A minibinder for the bacterial ribosomal silencing factor RsfS

The target, RsfS: MVSLTPADNREKAFLCARAALDHKAVDLVILEVKNLSSFTDYFIICSGNSDRQVQAIASHLEEKLGQGGIRPLSIEGKREGRWVLLDYGDVIIHVFYQPVREFYDLERLWSDAPRIELPQPRLHHREEA

The starting binder, of 63 residues: MKVIVMKIRNQLALFYRKDGKLVEIPIGSESDASGKVTDEDYEEARKIAEELGAEYHELPVDQ

Structure prediction before any mutation:
């Protein structure tokens, strides 16, 4: 029997999403595409407000994920900062300058993909003892 | 109709929707691990878009 890693890629996707949000990515969505694509299991799509912010988000992802031993197979589009594709194998991250995201409308292509919500603590609080 | 082309690793991935379904077409050689996306691969992607009558859009690459 070989070992199974059933939720590792979802946890990897959550880690990637949190790293992007830590560096002020906005409008982040996670799409489960494993039954729709042969290239990957998850797409993460998010935005920055400028080409420099997009580049900064991409660099932060590389640094933060690299601290955890997660390195990209490839990165494309970072020089221009308009549409950056970071390929982590089972997770692919798209960081867009927001108007470019609206122009390409990738979410329409994957409209059938389940959207996965990033777990959040409750806003109405837990009172700690 | 839009065709979106991305360079993923050593292949192009071409995507579009037809009849309410996502279609994915990988383009490129995998004869060995050193294979690279070529100008001919991009021309094939453009030809597919033309045959579909689709708008062609591609990810800008860093070289």
């Amino acid at each position: 029997m070989v070992s199974l890693t059933p939720a590792d890629n979802r946890e990897k996707a959550f880690l990637c999403a949190r790293a992007a949000l830590d560096h002020k990515a906005v409008d982040l969505v996670i799409l489960e595409v494993k039954n729709l694509s042969s290239f990957t299991d998850y797409f993460i799509i998010c935005s920055g407000n400028s080409d420099r912010q997009v580049q900064a988000i991409a660099s932060h992802l590389e640094e933060k994920l690299g601290q955890g031993g997660i390195r990209p197979l490839s990165i494309e589009g970072k020089r221009e900062g308009r549409w950056v594709l970071l390929d982590y194998g089972d997770v692919i991250i798209h960081v867009f300058y927001q108007p470019v995201r609206e122009f390409y409308d990738l979410e329409r292509l994957w409209s059938d993909a389940p959207r996965i919500e990033l777990p959040q603590p409750r806003l109405h609080h837990r009172e700690e003892a | 109709m839009k065709v979106i082309v991305m360079k993923i690793r050593n292949q192009l991935a071409l995507f579009y929707r037809k009849d309410g379904k996502l279609v994915e077409i990988p383009i490129g050689s995998e004869s060995d691990a050193s294979g690279k996306v070529t100008d001919e691969d991009y021309e094939e992607a453009r030809k597919i878009a033309e045959e579909l009558g689709a708008e062609y859009h591609e990810l800008p690459v860093d070289q």

The site on RsfS has a hydrophobic floor that includes F39, W83, L85, L106, L109 and W110. Around it lie the loop serines S37 and S38 and the acids E76, D87 and D112. The binder meets this surface with four strands and their loops. All structures and changes in binding described here come from computation, and none has been confirmed by measurement. Each candidate is built from the current lead, initially the starting binder, and compared with it. Edits are always in the binder.

The first candidate carries R9→L and F15→M, and its predicted binding is impaired. Loop residue R9 forms a salt bridge with target D87 and hydrogen bonds to the target backbone at F39 and G89, which leucine cannot reproduce. On strand 2, methionine keeps the contact with target W110 but loses F39. Either edit could be responsible.

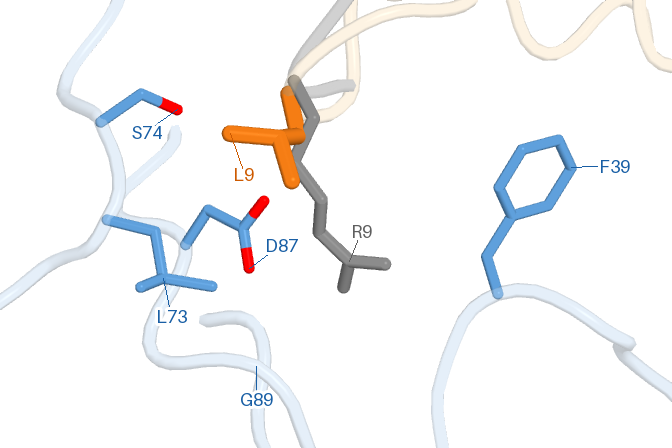
R9→L beside target F39, D87 and G89, with the old side chain gray, the new one orange and target residues blue. These views use one predicted model apiece and draw its polar contacts as dashes; some don't hold up in repeat predictions, and the text doesn't count them.

Together, I4→P and D62→E sharply decrease the binder's predicted affinity. Proline keeps the hydrophobic contacts of I4, though it may strain strand 1. Loop residue D62 hydrogen-bonds along the target stretch from E76 to R79, which the longer glutamate only grazes.

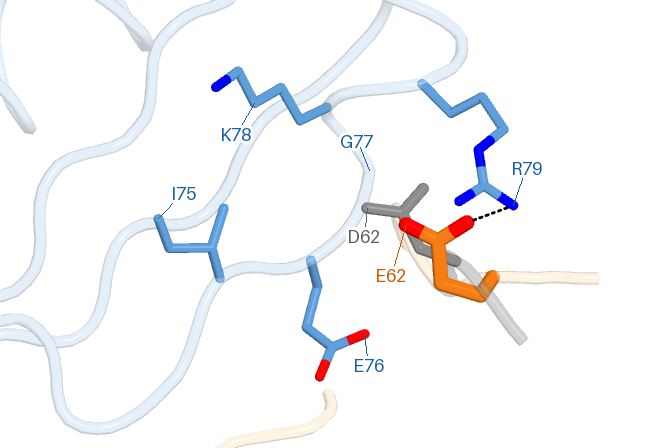
D62→E beside target E76, G77, K78 and R79.

The sequence containing E24→Q and H57→E is expected to bind far more loosely. In the current lead, E24 on strand 3 hydrogen-bonds to target S37 and S38, while H57 on strand 4 rests against target F103 and Y104. The candidate cannot be placed reliably on the target, so its new contacts are unknown.

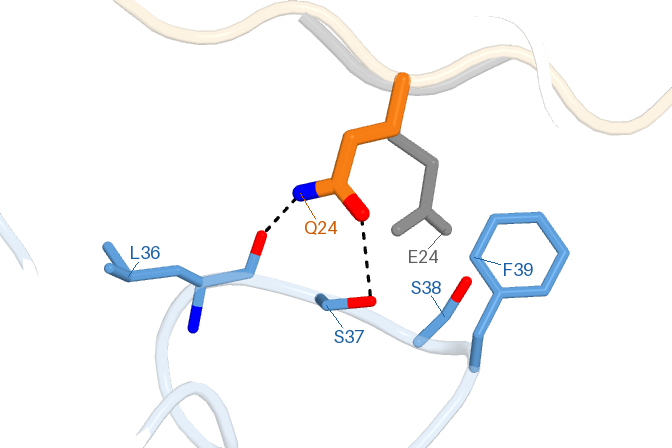
E24→Q with target S37, S38 and F39.

Against the current lead, I8→L is predicted to give a poorer binder. This strand 1 position still touches target F39 and I92 and even adds L85, but binder R9 loses its hydrogen bond to target G89. The altered branching may nudge the neighbouring loop out of place.

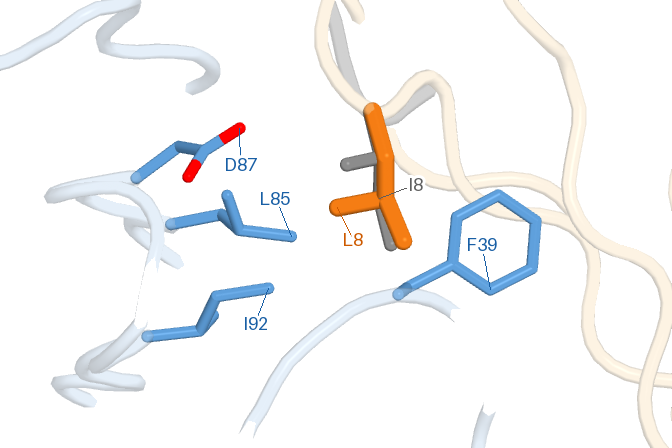
I8→L among target F39, L85 and I92.

The next candidate combines R9→E and Q11→D, and the computed result is weaker binding. Glutamate gives up arginine's salt bridge and brings a negative charge toward target D87, which probably repels it. On strand 2, the shorter aspartate keeps little of glutamine's contact with target F39.

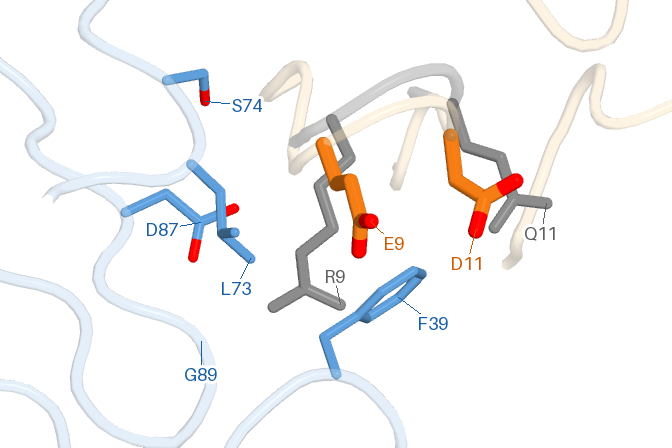
R9→E and Q11→D near target F39, L73 and D87.

With L12→R, modelled binding is impaired. Neither side chain at this strand 2 position has a stable contact with the target, yet binder K2, I4 and M6 lose contacts with target F103, L106 and H94 respectively. The effect seems indirect, perhaps passing through the binder's own fold.

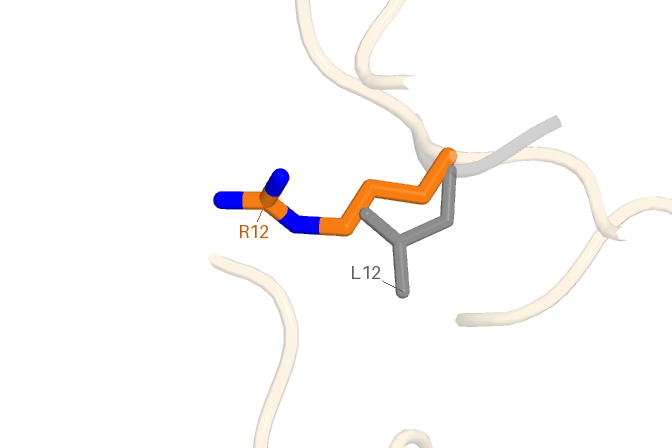
L12→R, with no target residue near enough to be drawn.

The edits K7→A and D62→S decrease the expected affinity. Alanine removes the salt bridge from strand 1 to target E76, and serine merely brushes the target stretch that D62 holds by hydrogen bonds. Both edits loosen the same edge of the site, so their effects cannot be separated.

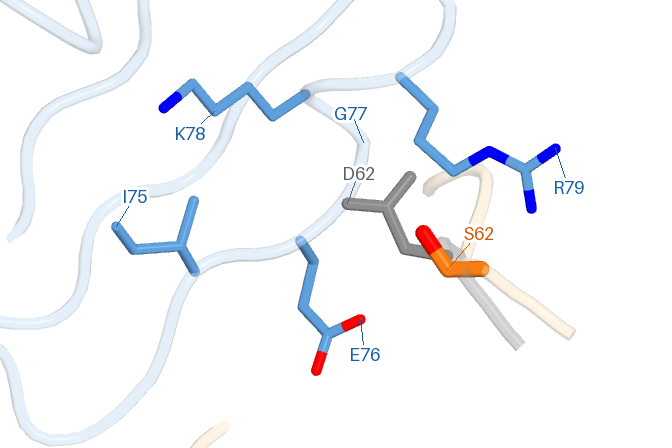
D62→S beside target E76, G77 and R79.

A candidate containing R17→F and D62→Y is predicted to bind much more loosely. On strand 2, phenylalanine still lies against target R108 and L109 but lacks arginine's salt bridge to D112 and hydrogen bond to the L109 backbone. Tyrosine touches target E80 and makes none of the hydrogen bonds of D62.

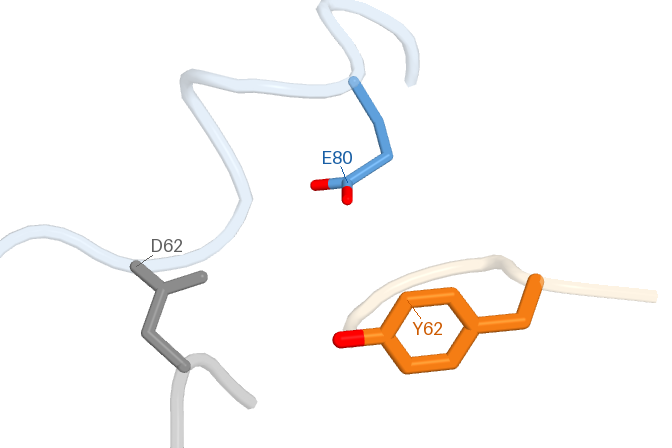
D62→Y near target E80, with the old binder laid onto the new pose.

Relative to the current lead, K2→V with E24→D is expected to make a poorer binder. Valine drops the hydrogen bond from strand 1 to the backbone of target F103. Aspartate keeps the charge and most contacts of E24 but misses the side chain of target S38, which suggests that reach matters here.

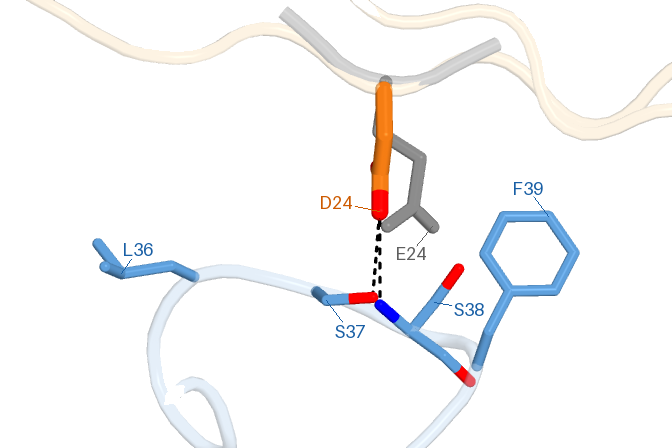
E24→D beside target S37, S38 and F39.

The binder is next changed by F15→Y, and what follows in the prediction is enhanced binding. The ring stays on target W110 and trades F39 for L109, while binder R17 gains a hydrogen bond to the backbone of target R108. The hydroxyl has no evident target partner, so the benefit may come from better seating of the ring. This candidate becomes the current lead.

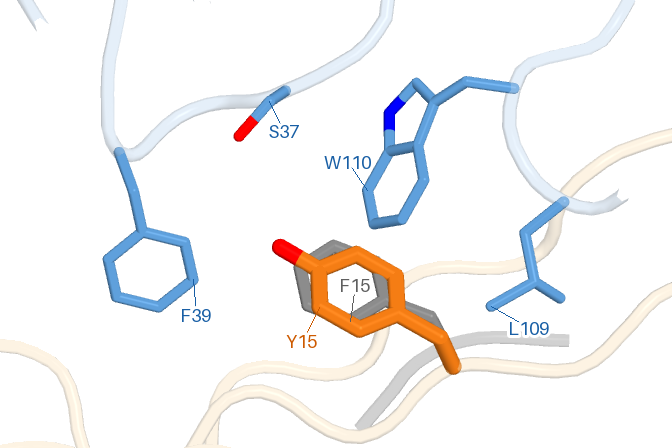
F15→Y among target F39, L109 and W110.

In the R9→V variant of this lead, predicted binding is impaired. Valine bonds to target D87 through its backbone only, without the salt bridge or the hydrogen bonds to target F39 and G89. Made alone, this edit points to the value of arginine's long, charged side chain.

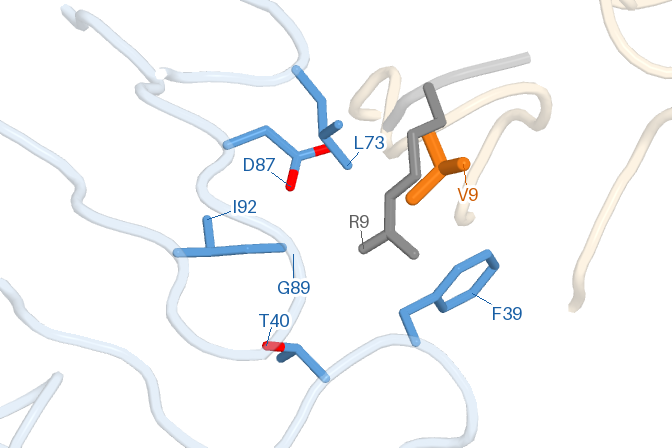
R9→V near target F39, L73, D87 and G89.

The edit E24→A greatly decreases the computed affinity. Alanine loses all hold on the target loop from S37 to F39, and binder M6 also slips from target L85, H94 and L106. A carboxylate suits the loop's hydroxyl and backbone donors, and it probably steadies the wider interface.

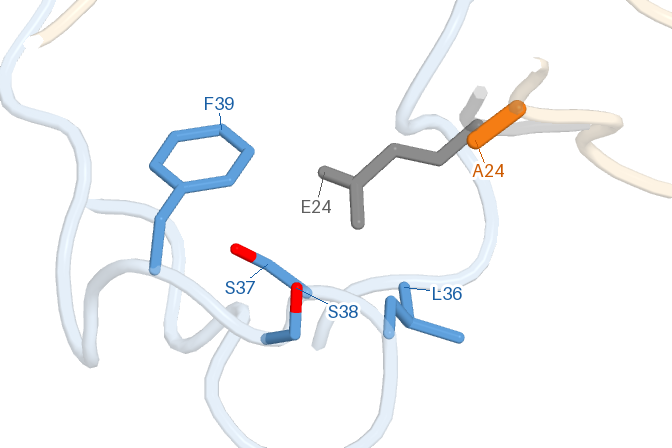
E24→A beside target S37, S38 and F39.

The sequence with R9→S and L22→F binds more loosely in the model. On strand 3, phenylalanine keeps leucine's contacts with target L109 and W110 and adds L36. Serine, like valine, offers only a backbone hydrogen bond to target D87. Losing arginine is the likelier cause, although L22→F is not tested alone.

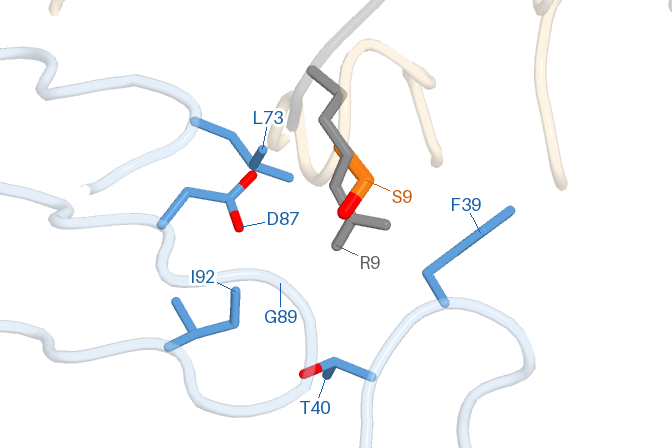
R9→S near target F39, L73, D87 and G89.

Compared with the current lead, R17→E is predicted to leave a poorer binder. Glutamate finds a salt bridge with target R108 but forfeits the one with D112, along with hydrogen bonds to target S111 and the backbone of R108 and L109. The new ion pair apparently cannot replace that network.

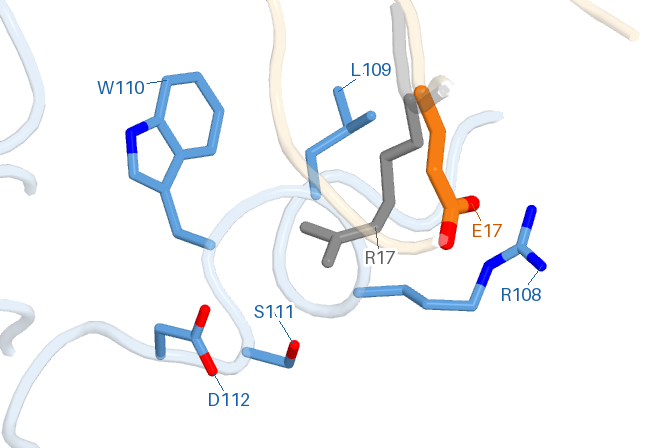
R17→E beside target R108, L109, S111 and D112.

Another candidate carries L12→G, and the expected consequence is severely impaired binding. Leucine and glycine both only skim target F39, so direct contacts do not explain the result. As arginine is also disfavored here, leucine plausibly supports the binder's fold, and flexible glycine is generally a poor fit for a strand.

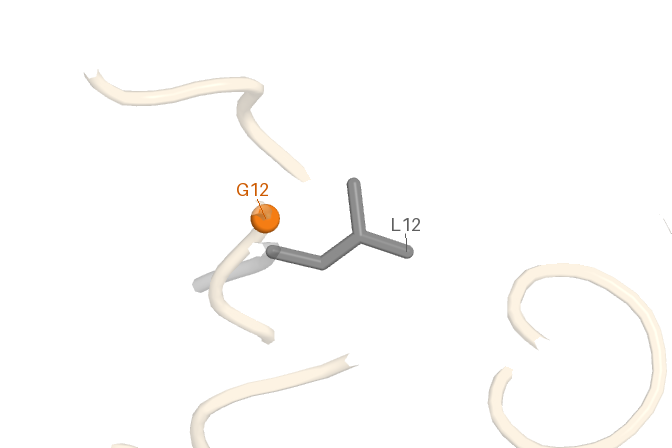
L12→G, with no target residue close enough to appear.

With M6→K, predicted binding is strongly impaired. Methionine extends from strand 1 into a pocket of target W83, L85, H94, L106 and W110. Lysine hydrogen-bonds to H94 but stays packed only against W83. Burying a charge in such oily surroundings probably costs more than the bond returns.

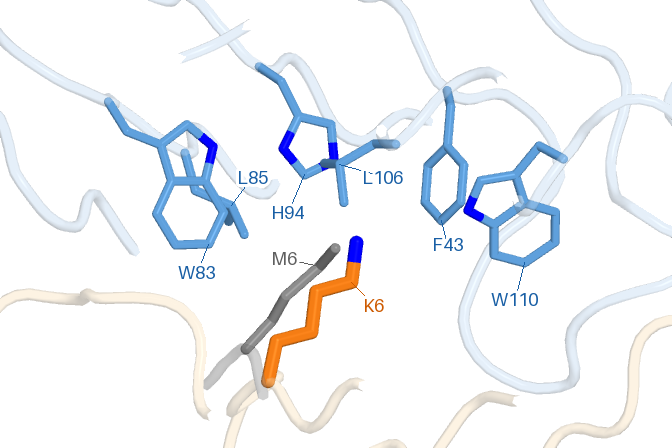
M6→K among target W83, L85, H94, L106 and W110.

Together, Y15→W and L59→A increase the predicted affinity. Tryptophan keeps target L109 and W110 and also reaches F43. In the binder's loop, alanine keeps target W83 but releases E76 and L85, while binder P60 settles against target G77 and W83. Binder I4 and M6 shed some packing. The larger ring, the repositioned loop or both may account for the gain, and both edits are kept.

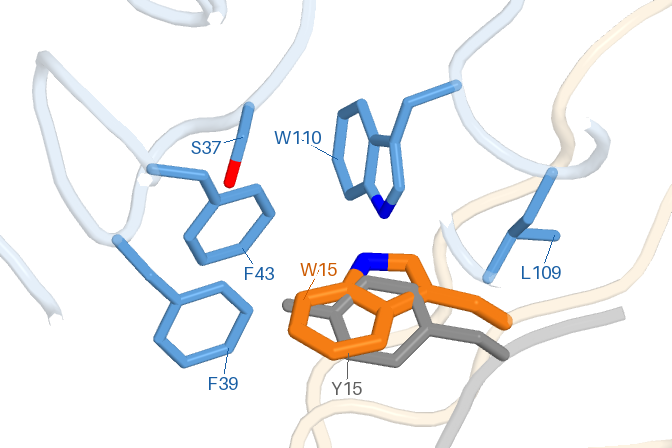
Y15→W among target F43, L109 and W110.

This candidate is the best overall. It differs from the start by F15→W and L59→A and is predicted to bind far better, with a confidently modelled interface.

Its sequence: MKVIVMKIRNQLALWYRKDGKLVEIPIGSESDASGKVTDEDYEEARKIAEELGAEYHEAPVDQ

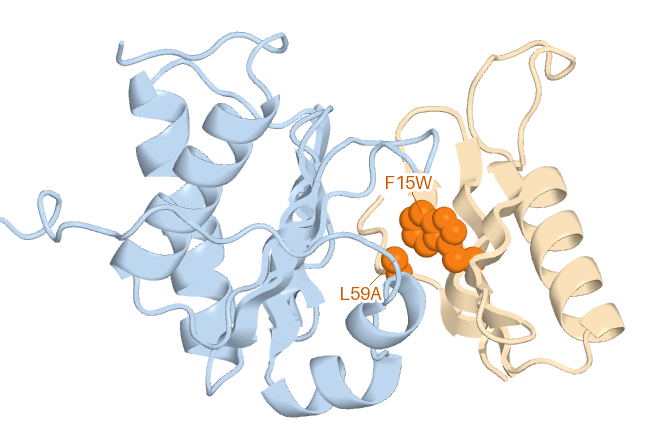
The final complex, with the target pale blue, the binder pale orange and the side chains changed by F15→W and L59→A as orange spheres.

The predictions favor a binder that covers the hydrophobic floor of RsfS and ties down its polar rim. In the centre, they favor methionine at binder position 6, isoleucine at 8 and a large aromatic at 15, where tyrosine improves on phenylalanine and tryptophan does better still when paired with alanine at 59. At the rim, they favor arginines at 9 and 17 facing target D87 and D112, and a full-length glutamate at 24 for the target's serine loop. Aspartate at 62 also appears worth keeping, though it is only ever replaced alongside another edit. They disfavor a charge in the pocket around position 6, short or acidic substitutes for the arginines, and the loss of leucine at 12, which seems to matter despite hardly meeting the target.